# Tuning a minibinder against a cupin domain protein

The target was the (S)-ureidoglycine aminohydrolase cupin domain-containing protein from Actinomycetes.

Target sequence: MVGDKAVGEVHWVRTTAADEGKTLFIGLWRSDEQTFPYPFNQDETIHVLEGELLVEYPSGEKVTFVAGDIASFTKGTTTTWTVVKPFKKLFVISD

Starting binder: QRLFLFFFLNLDREKKKIREEAKGLSDEEFEELIEYLEDGADFFAQINPNGYASIKMLIAALRRRRRNQ

A model of the two together, with the target as the first chain:
């Protein structure tokens, strides 16, 4: 971690922000080891492609995701992410 | 230095405030607001795609409403 600057890289596949319909953001995100807050301001579904991610929920519950896992997160959920091993996900974000 | 952290804590509340403030803006002030929001989106583009998407959706909504006034 370099100061409080975030470390990560997004490769966007789709960035549609529709006025009257639904919006749909799809992409790939990768990161080396780091820990940072990840509030879900929109619903998000991920498919973990590489590495290991530890997600901590407000309750104190911790869940680990590894390559092959698919998970979905609800808007309004506030989490803390720890990238335990260099991580890559495919994500789909919609409202 | 950055108010963007507060966007993470309660984005729905901040969006509502921004929508109300935008109603009274001149064209120049409106475009300054959009530029500020685009800068915020750029900040999140590489680290938090969820926050990025949320800000881009707000920008689209603000522009739509202004076109329809």
């Amino acid at each position: 971690m370099v100061g409080d600057k975030a470390v990560g890289e997004v490769h966007w596949v789709r960035t549609t922000a529709a006025d009257e319909g639904k919006t749909l953001f799809i992409g790939l995100w990768r990161s080396d080891e780091q820990t940072f807050p990840y509030p879900f301001n929109q619903d998000e579904t991920i498919h973990v492609l590489e590495g290991e991610l530890l997600v901590e929920y407000p309750s104190g519950e911790k869940v680990t995701f590894v390559a092959g896992d698919i998970a979905s997160f609800t808007k309004g959920t506030t989490t803390t992410w720890t990238v335990v091993k260099p991580f890559k996900k495919l994500f789909v974000i919609s409202d | 230095q950055r108010l963007f952290l507060f966007f993470f804590l309660n984005l729905d509340r901040e969006k509502k405030k921004i929508r109300e403030e935008a109603k009274g803006l001149s064209d120049e002030e409106f475009e300054e607001l959009i530029e500020y929001l685009e800068d915020g989106a750029d900040f999140f583009a590489q680290i938090n795609p969820n926050g990025y998407a949320s800000i881009k959706m707000l920008i689209a909504a603000l522009r739509r409403r202004r076109r329809n006034q």

All structures and binding changes here were predicted computationally, and none was confirmed by measurement.

## Step 1: I47→S, N50→Q

Think of this pair as a predicted upgrade to binding; it became the incumbent. Loop residue S47 traded contact with target V7 for A6 and made a backbone hydrogen bond to W29. In helix 3, Q50 kept asparagine's hydrogen bonds to target N41, Q42 and E44 and newly touched I93, plausibly through its extra length. Neither change was tested alone.

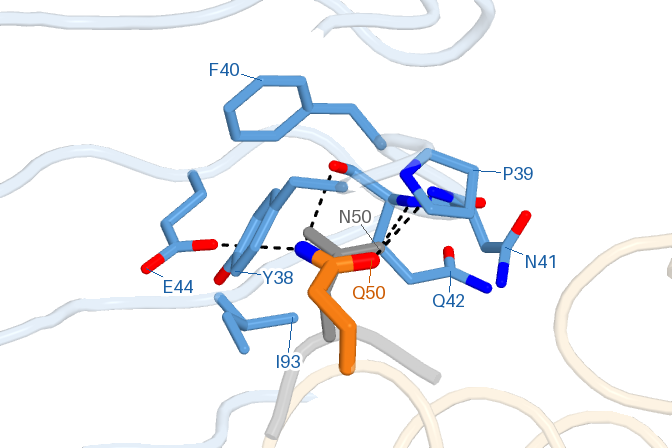
N50→Q near target Y38, F40, E44 and I93, with the old side chain gray, the new one orange and target residues blue. Only one of the repeated predictions is pictured each time, with dashes for its possible hydrogen bonds; the description keeps to bonds found in a majority of the models.

## Step 2: F8→Q, R64→Y

Annotation for these changes: strongly affinity-reducing in the prediction, with no reliable pose. In helix 1, F8 had rested on target P39 and hydrogen-bonded through the backbone to N41, while R64 only grazed target A18. Polar glutamine may have been a poor substitute for a ring against proline.

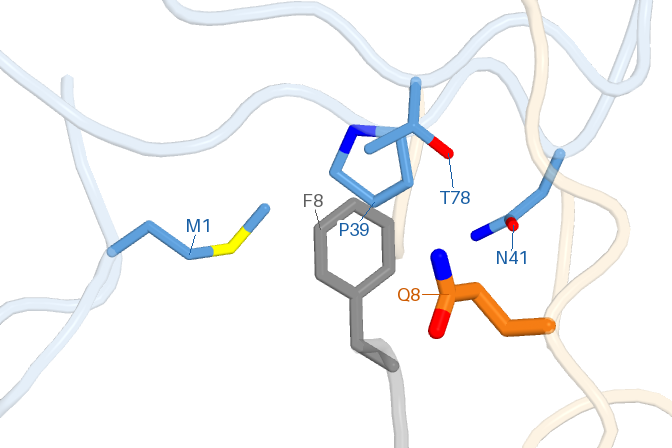
F8→Q overlaid on the earlier pose, near target P39 and N41.

## Step 3: Q1→H, L11→Y, Y52→F

With these changes, predicted affinity rose, and all were kept. Binder position 1 still had no steady partner, Y11 touched target N41 as leucine had, and F52 retained target W12, T15 and F25. That largely hydrophobic patch apparently needed no hydroxyl, but the unchanged contacts did not explain the gain.

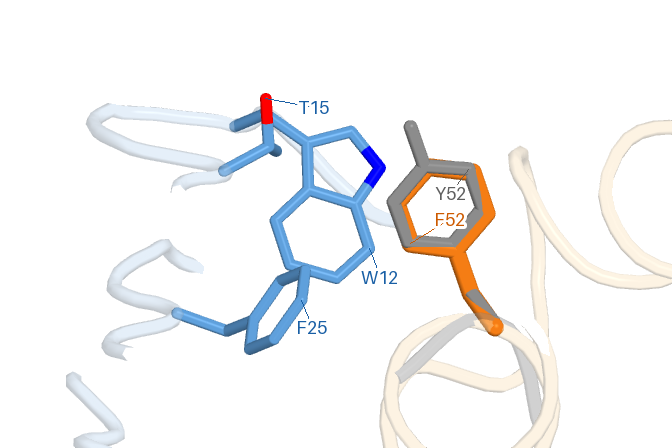
Y52→F beside target W12, T15 and F25.

## Step 4: P49→A, M57→V

This mutant was expected to bind far less avidly than the incumbent and could not be placed confidently. Early in helix 3, P49 had nestled against target V10, W12, W29 and F91; farther along, M57 had spanned target T23, F25, Q42, S94 and D95. Alanine probably gave up proline's rigidity and fit against the aromatics, though valine may have contributed.

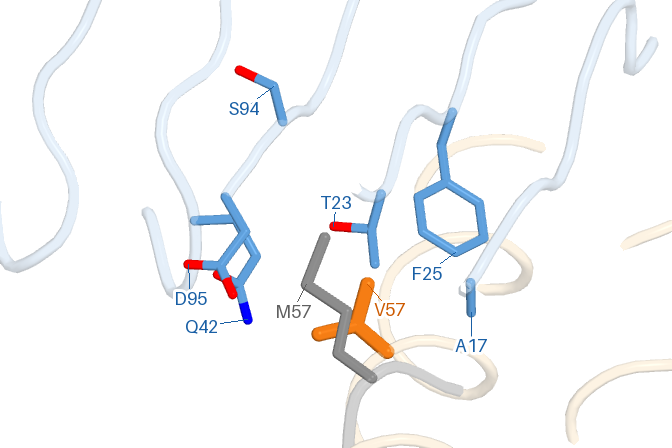
M57→V overlaid on the earlier pose, near target T23, F25, Q42 and D95.

## Step 5: L9→M, M57→I

These changes made the binder much worse in the prediction, leaving its pose uncertain. L9 had lain against target P37 and P39, where flexible methionine may have fitted less snugly. Isoleucine also put a branched side chain at binder position 57, so the cause was ambiguous.

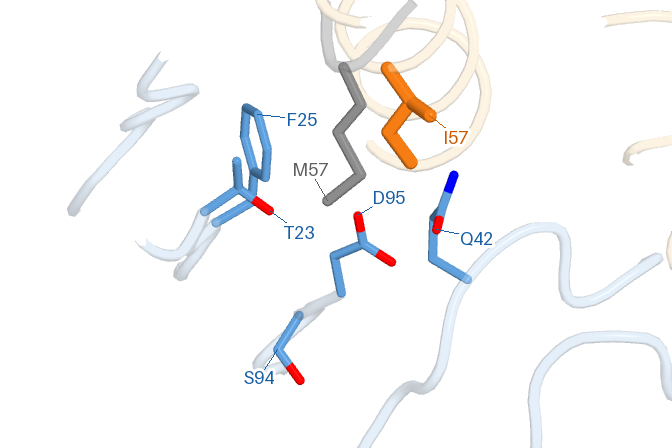
M57→I overlaid on the earlier pose, near target T23, F25, Q42 and D95.

## Step 6: F44→V, R64→L

Think of these as a large predicted downgrade. In the incumbent, R64 now hydrogen-bonded to the backbone of target D19, which leucine's side chain could not do. F44, in helix 2, had merely brushed target M1, yet the variant's F8 and L9 both lost target P39. Perhaps F44 helped position helix 1.

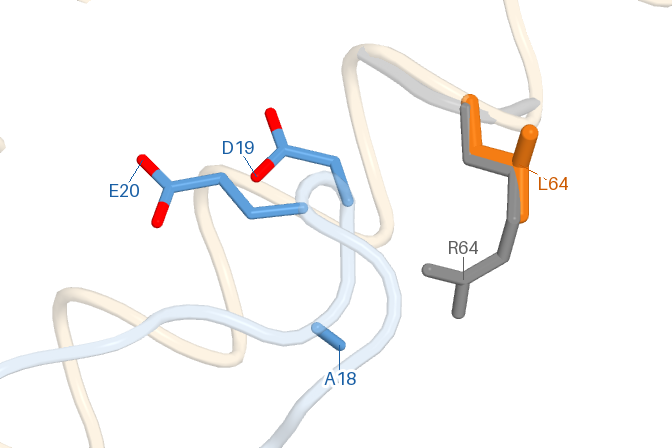
R64→L near target A18, D19 and E20.

## Step 7: L9→V, F44→L

Annotation for this pair: sharply affinity-reducing as modelled, with no dependable pose. Shorter valine may not have reached target P37 and P39 as L9 did. The binder also lost its F44 ring again, confounding the result.

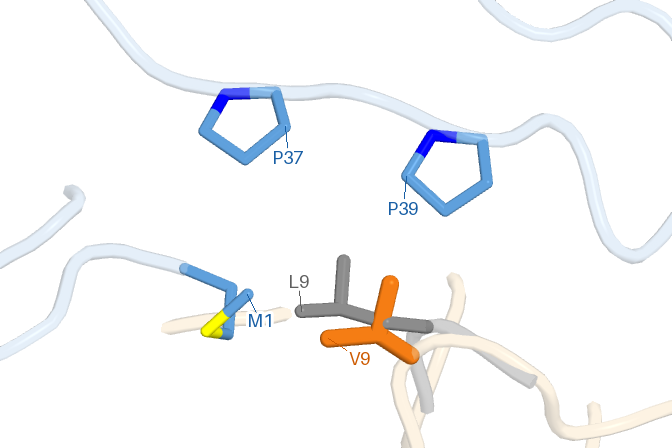
L9→V overlaid on the earlier pose, near target P37 and P39.

## Step 8: Y11→S, F44→M

With this pair, computed affinity fell steeply. Small S11 lost tyrosine's contact with target N41, and M44 had no steady partner. Binder F8 let go of target P39 and N41, and L9 of P37, again suggesting that helix 1 might depend on F44.

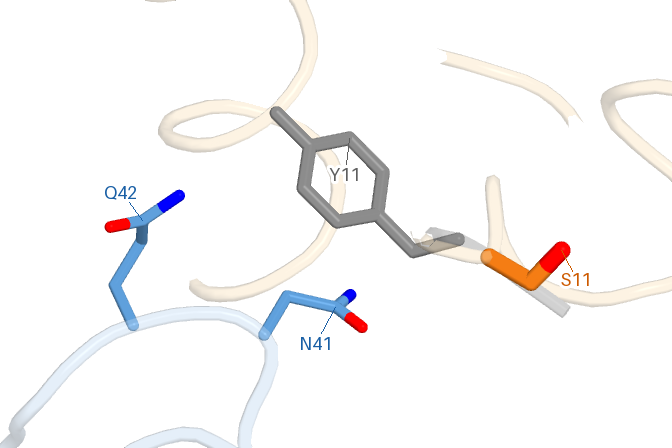
Y11→S near target N41 and Q42.

## Step 9: L5→Y, A61→K

This mutant was predicted to bind more avidly and became the incumbent. In helix 1, Y5 touched target D4 and K5, where leucine had touched M1. In helix 3, alanine had made no steady contact, whereas K61 formed a salt bridge with target D95. That attraction may have outweighed having target K75 nearby, although Y5 could share the credit.

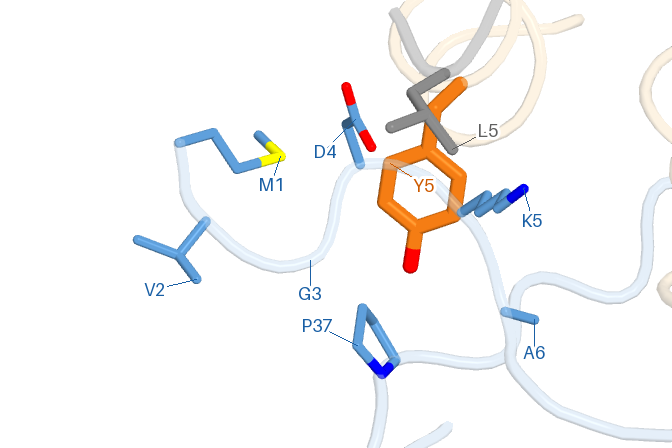
L5→Y near target M1, D4 and K5.

## Step 10: L9→M, M57→K

The model had this pair making binding far worse, without a trustworthy pose. The binder again gave up L9's fit against target P37 and P39, and its new lysine brought charge to a site bordered by target F25. L9→M, shared with step 5, was a suspect.

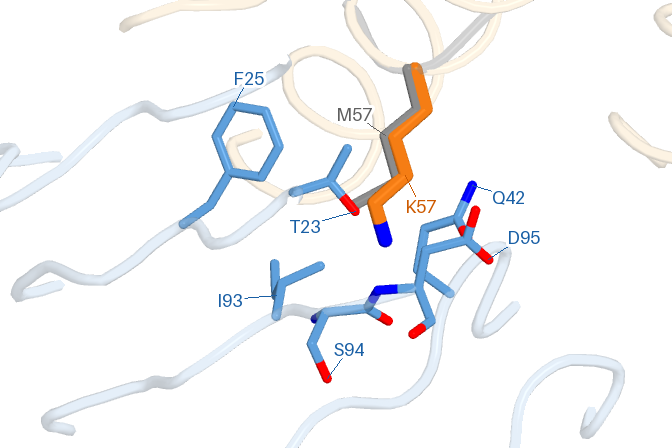
M57→K overlaid on the earlier pose, near target F25, Q42 and D95.

## Step 11: Y5→N, F52→M

Think of this as a major predicted downgrade, with no convincing placement. Both changes removed rings: Y5 from target D4 and K5, and F52 from target W12, T15 and F25. Methionine may have matched the latter patch less well than a flat aromatic.

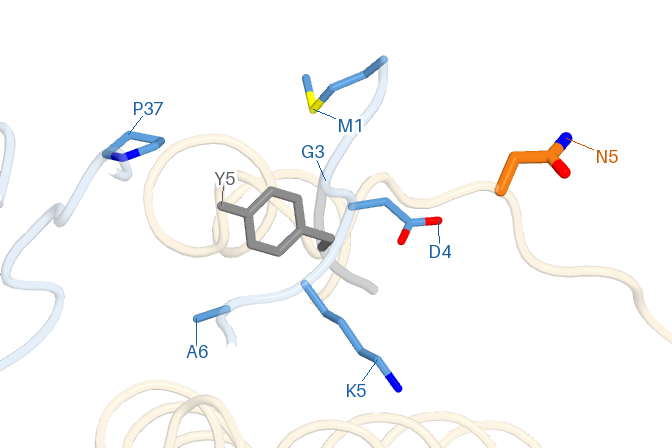
Y5→N overlaid on the earlier pose, near target D4 and K5.

## Step 12: A53→M, A60→N

Annotation for these helix 3 changes: predicted to be heavily affinity-reducing. A53 had touched target F25 and I93. M53 spread onto T23, Q42, S94 and D95 too, while binder M57 lost F25 and S94, suggesting that the methionines competed for space. N60 also lost alanine's contact with target D19.

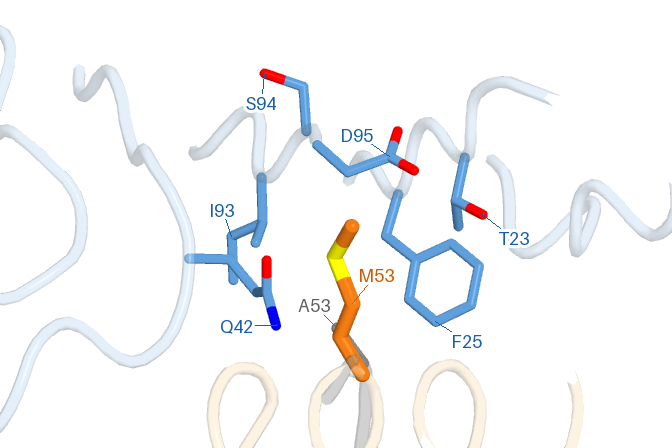
A53→M among target T23, F25, Q42, I93, S94 and D95.

## Step 13: F8→L, M57→T

With these changes, modelled affinity fell. L8 lost the ring's contact with target P39 and the backbone bond to N41. T57 gave up target F25 and S94 but kept T23 and D95 and hydrogen-bonded to Q42. The loosening of helix 1 was one plausible cause.

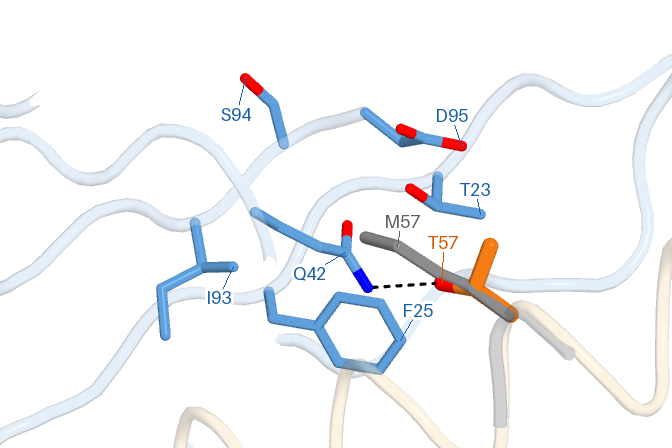
M57→T near target T23, F25, Q42 and D95.

## Step 14: F8→L, N48→D, M57→I

This mutant was expected to bind about as well as the incumbent, which stayed. L8 lacked target P39 but kept the backbone bond to N41. Loop residue D48 grazed target V10, where asparagine had touched A6. I57 preserved most of methionine's contacts, including target F25. Isoleucine was thus tolerable here, pointing toward L9→M in step 5.

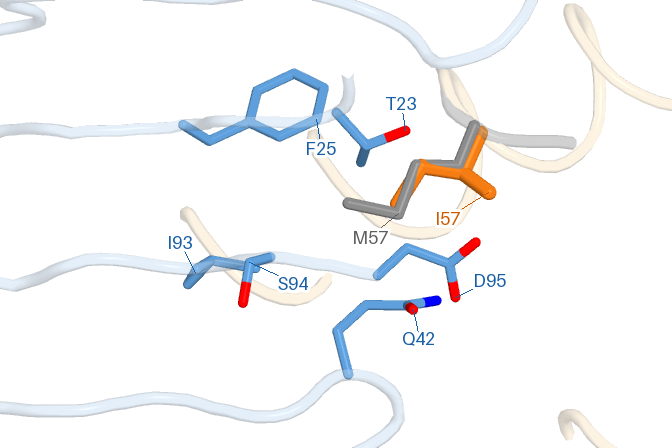
M57→I near target T23, F25, Q42 and D95.

## Step 15: A45→H, R64→M, R67→H

These changes made the binder much weaker by prediction. In helix 2, H45 added packing and a hydrogen bond to target W12. However, M64 shifted from target D19 to E20, and H67 lost arginine's salt bridges to both. Removing positive charge opposite this acidic loop probably outweighed any gain.

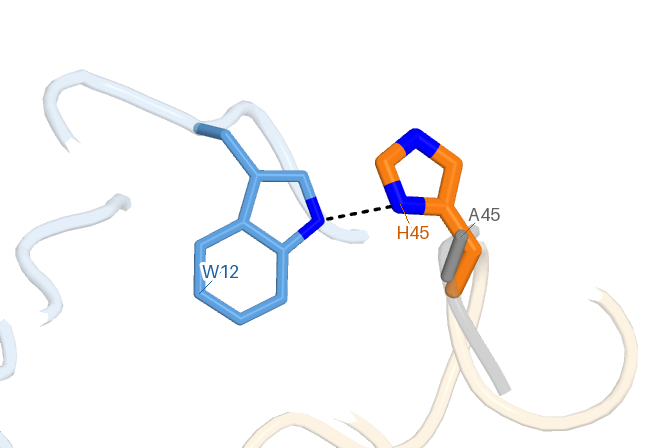
A45→H beside target W12.

## Step 16: A45→K, K56→M, M57→T

Think of this trio as a predicted upgrade; it became the incumbent. K45 kept the backbone bond to target W12 and also packed against it. M56 retained target F25, with an uncharged side chain that may suit the ring better. T57 lost target F25 but hydrogen-bonded to T23 and Q42. Since threonine also appeared in step 13's predicted decline, its value seemed to depend on context.

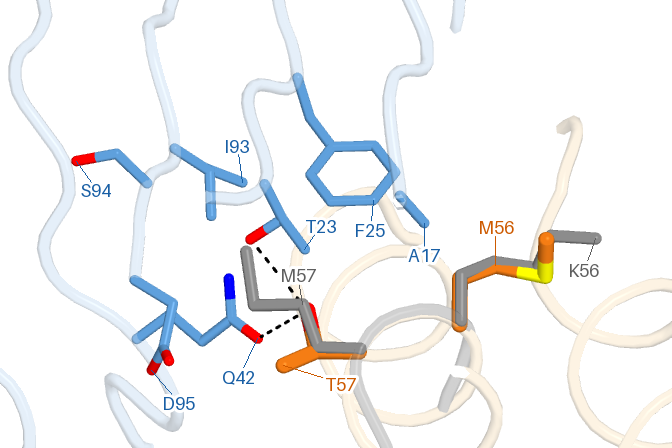
M57→T and K56→M near target T23, F25, Q42 and D95.

## Step 17: N48→S, S54→A, R67→I

Annotation for this trio: predicted to reduce affinity greatly. S48 still grazed target V10 and A54 still touched target N41. I67, however, lost the salt bridge to target D19, the likeliest cause, and binder T57 stopped packing against target Q42.

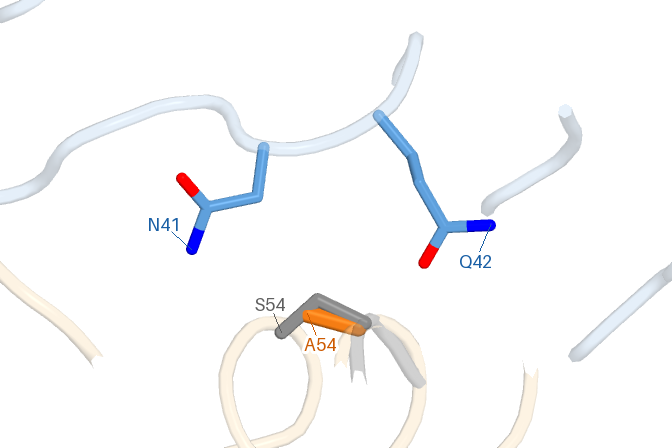
S54→A near target N41 and Q42.

## The final binder

The best design came from step 16 and carried the changes of steps 1, 3, 9 and 16. It was predicted to bind far better than the start, with a confident interface.

Final sequence: HRLFYFFFLNYDREKKKIREEAKGLSDEEFEELIEYLEDGADFFKQSNPQGFASIMTLIAKLRRRRRNQ

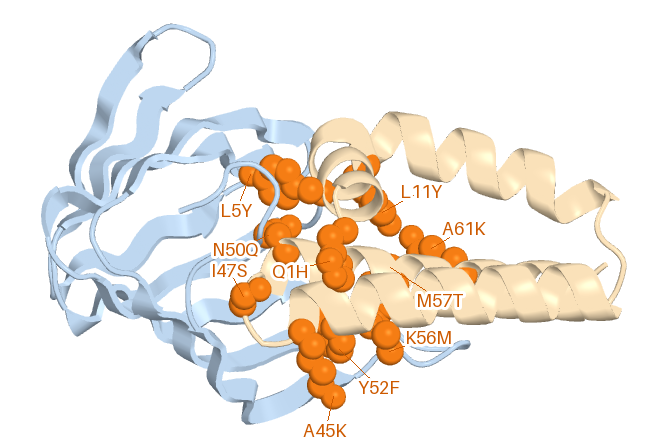
The final complex, with the target pale blue, the binder pale orange and side chains differing from the start as orange spheres.

## What this target wants

Changes always came in groups, so these preferences are inferences. The predictions favored compact P49 against target V10, W12, W29 and F91, aromatic F52 against W12 and F25, and a small residue at binder position 53. Around these sat Q50, hydrogen-bonding to target N41, Q42 and E44, backbone bonds from binder residues 45 to 47, and hydrophobic M56 on target F25. Binder position 57 accepted methionine, isoleucine or threonine, depending on the accompanying changes.

In helix 1, the predictions favored F8 and L9 against the target's P37/P39 stretch, with bulky residues at positions 5 and 11. They also favored positive charge near the target's acids: binder K61 by D95, and R64 and R67 by D19.

The main things to avoid were crowding binder position 53, removing those arginines, and replacing L9 or F44. Although F44 scarcely met the target, every variant lacking it was predicted to bind far worse.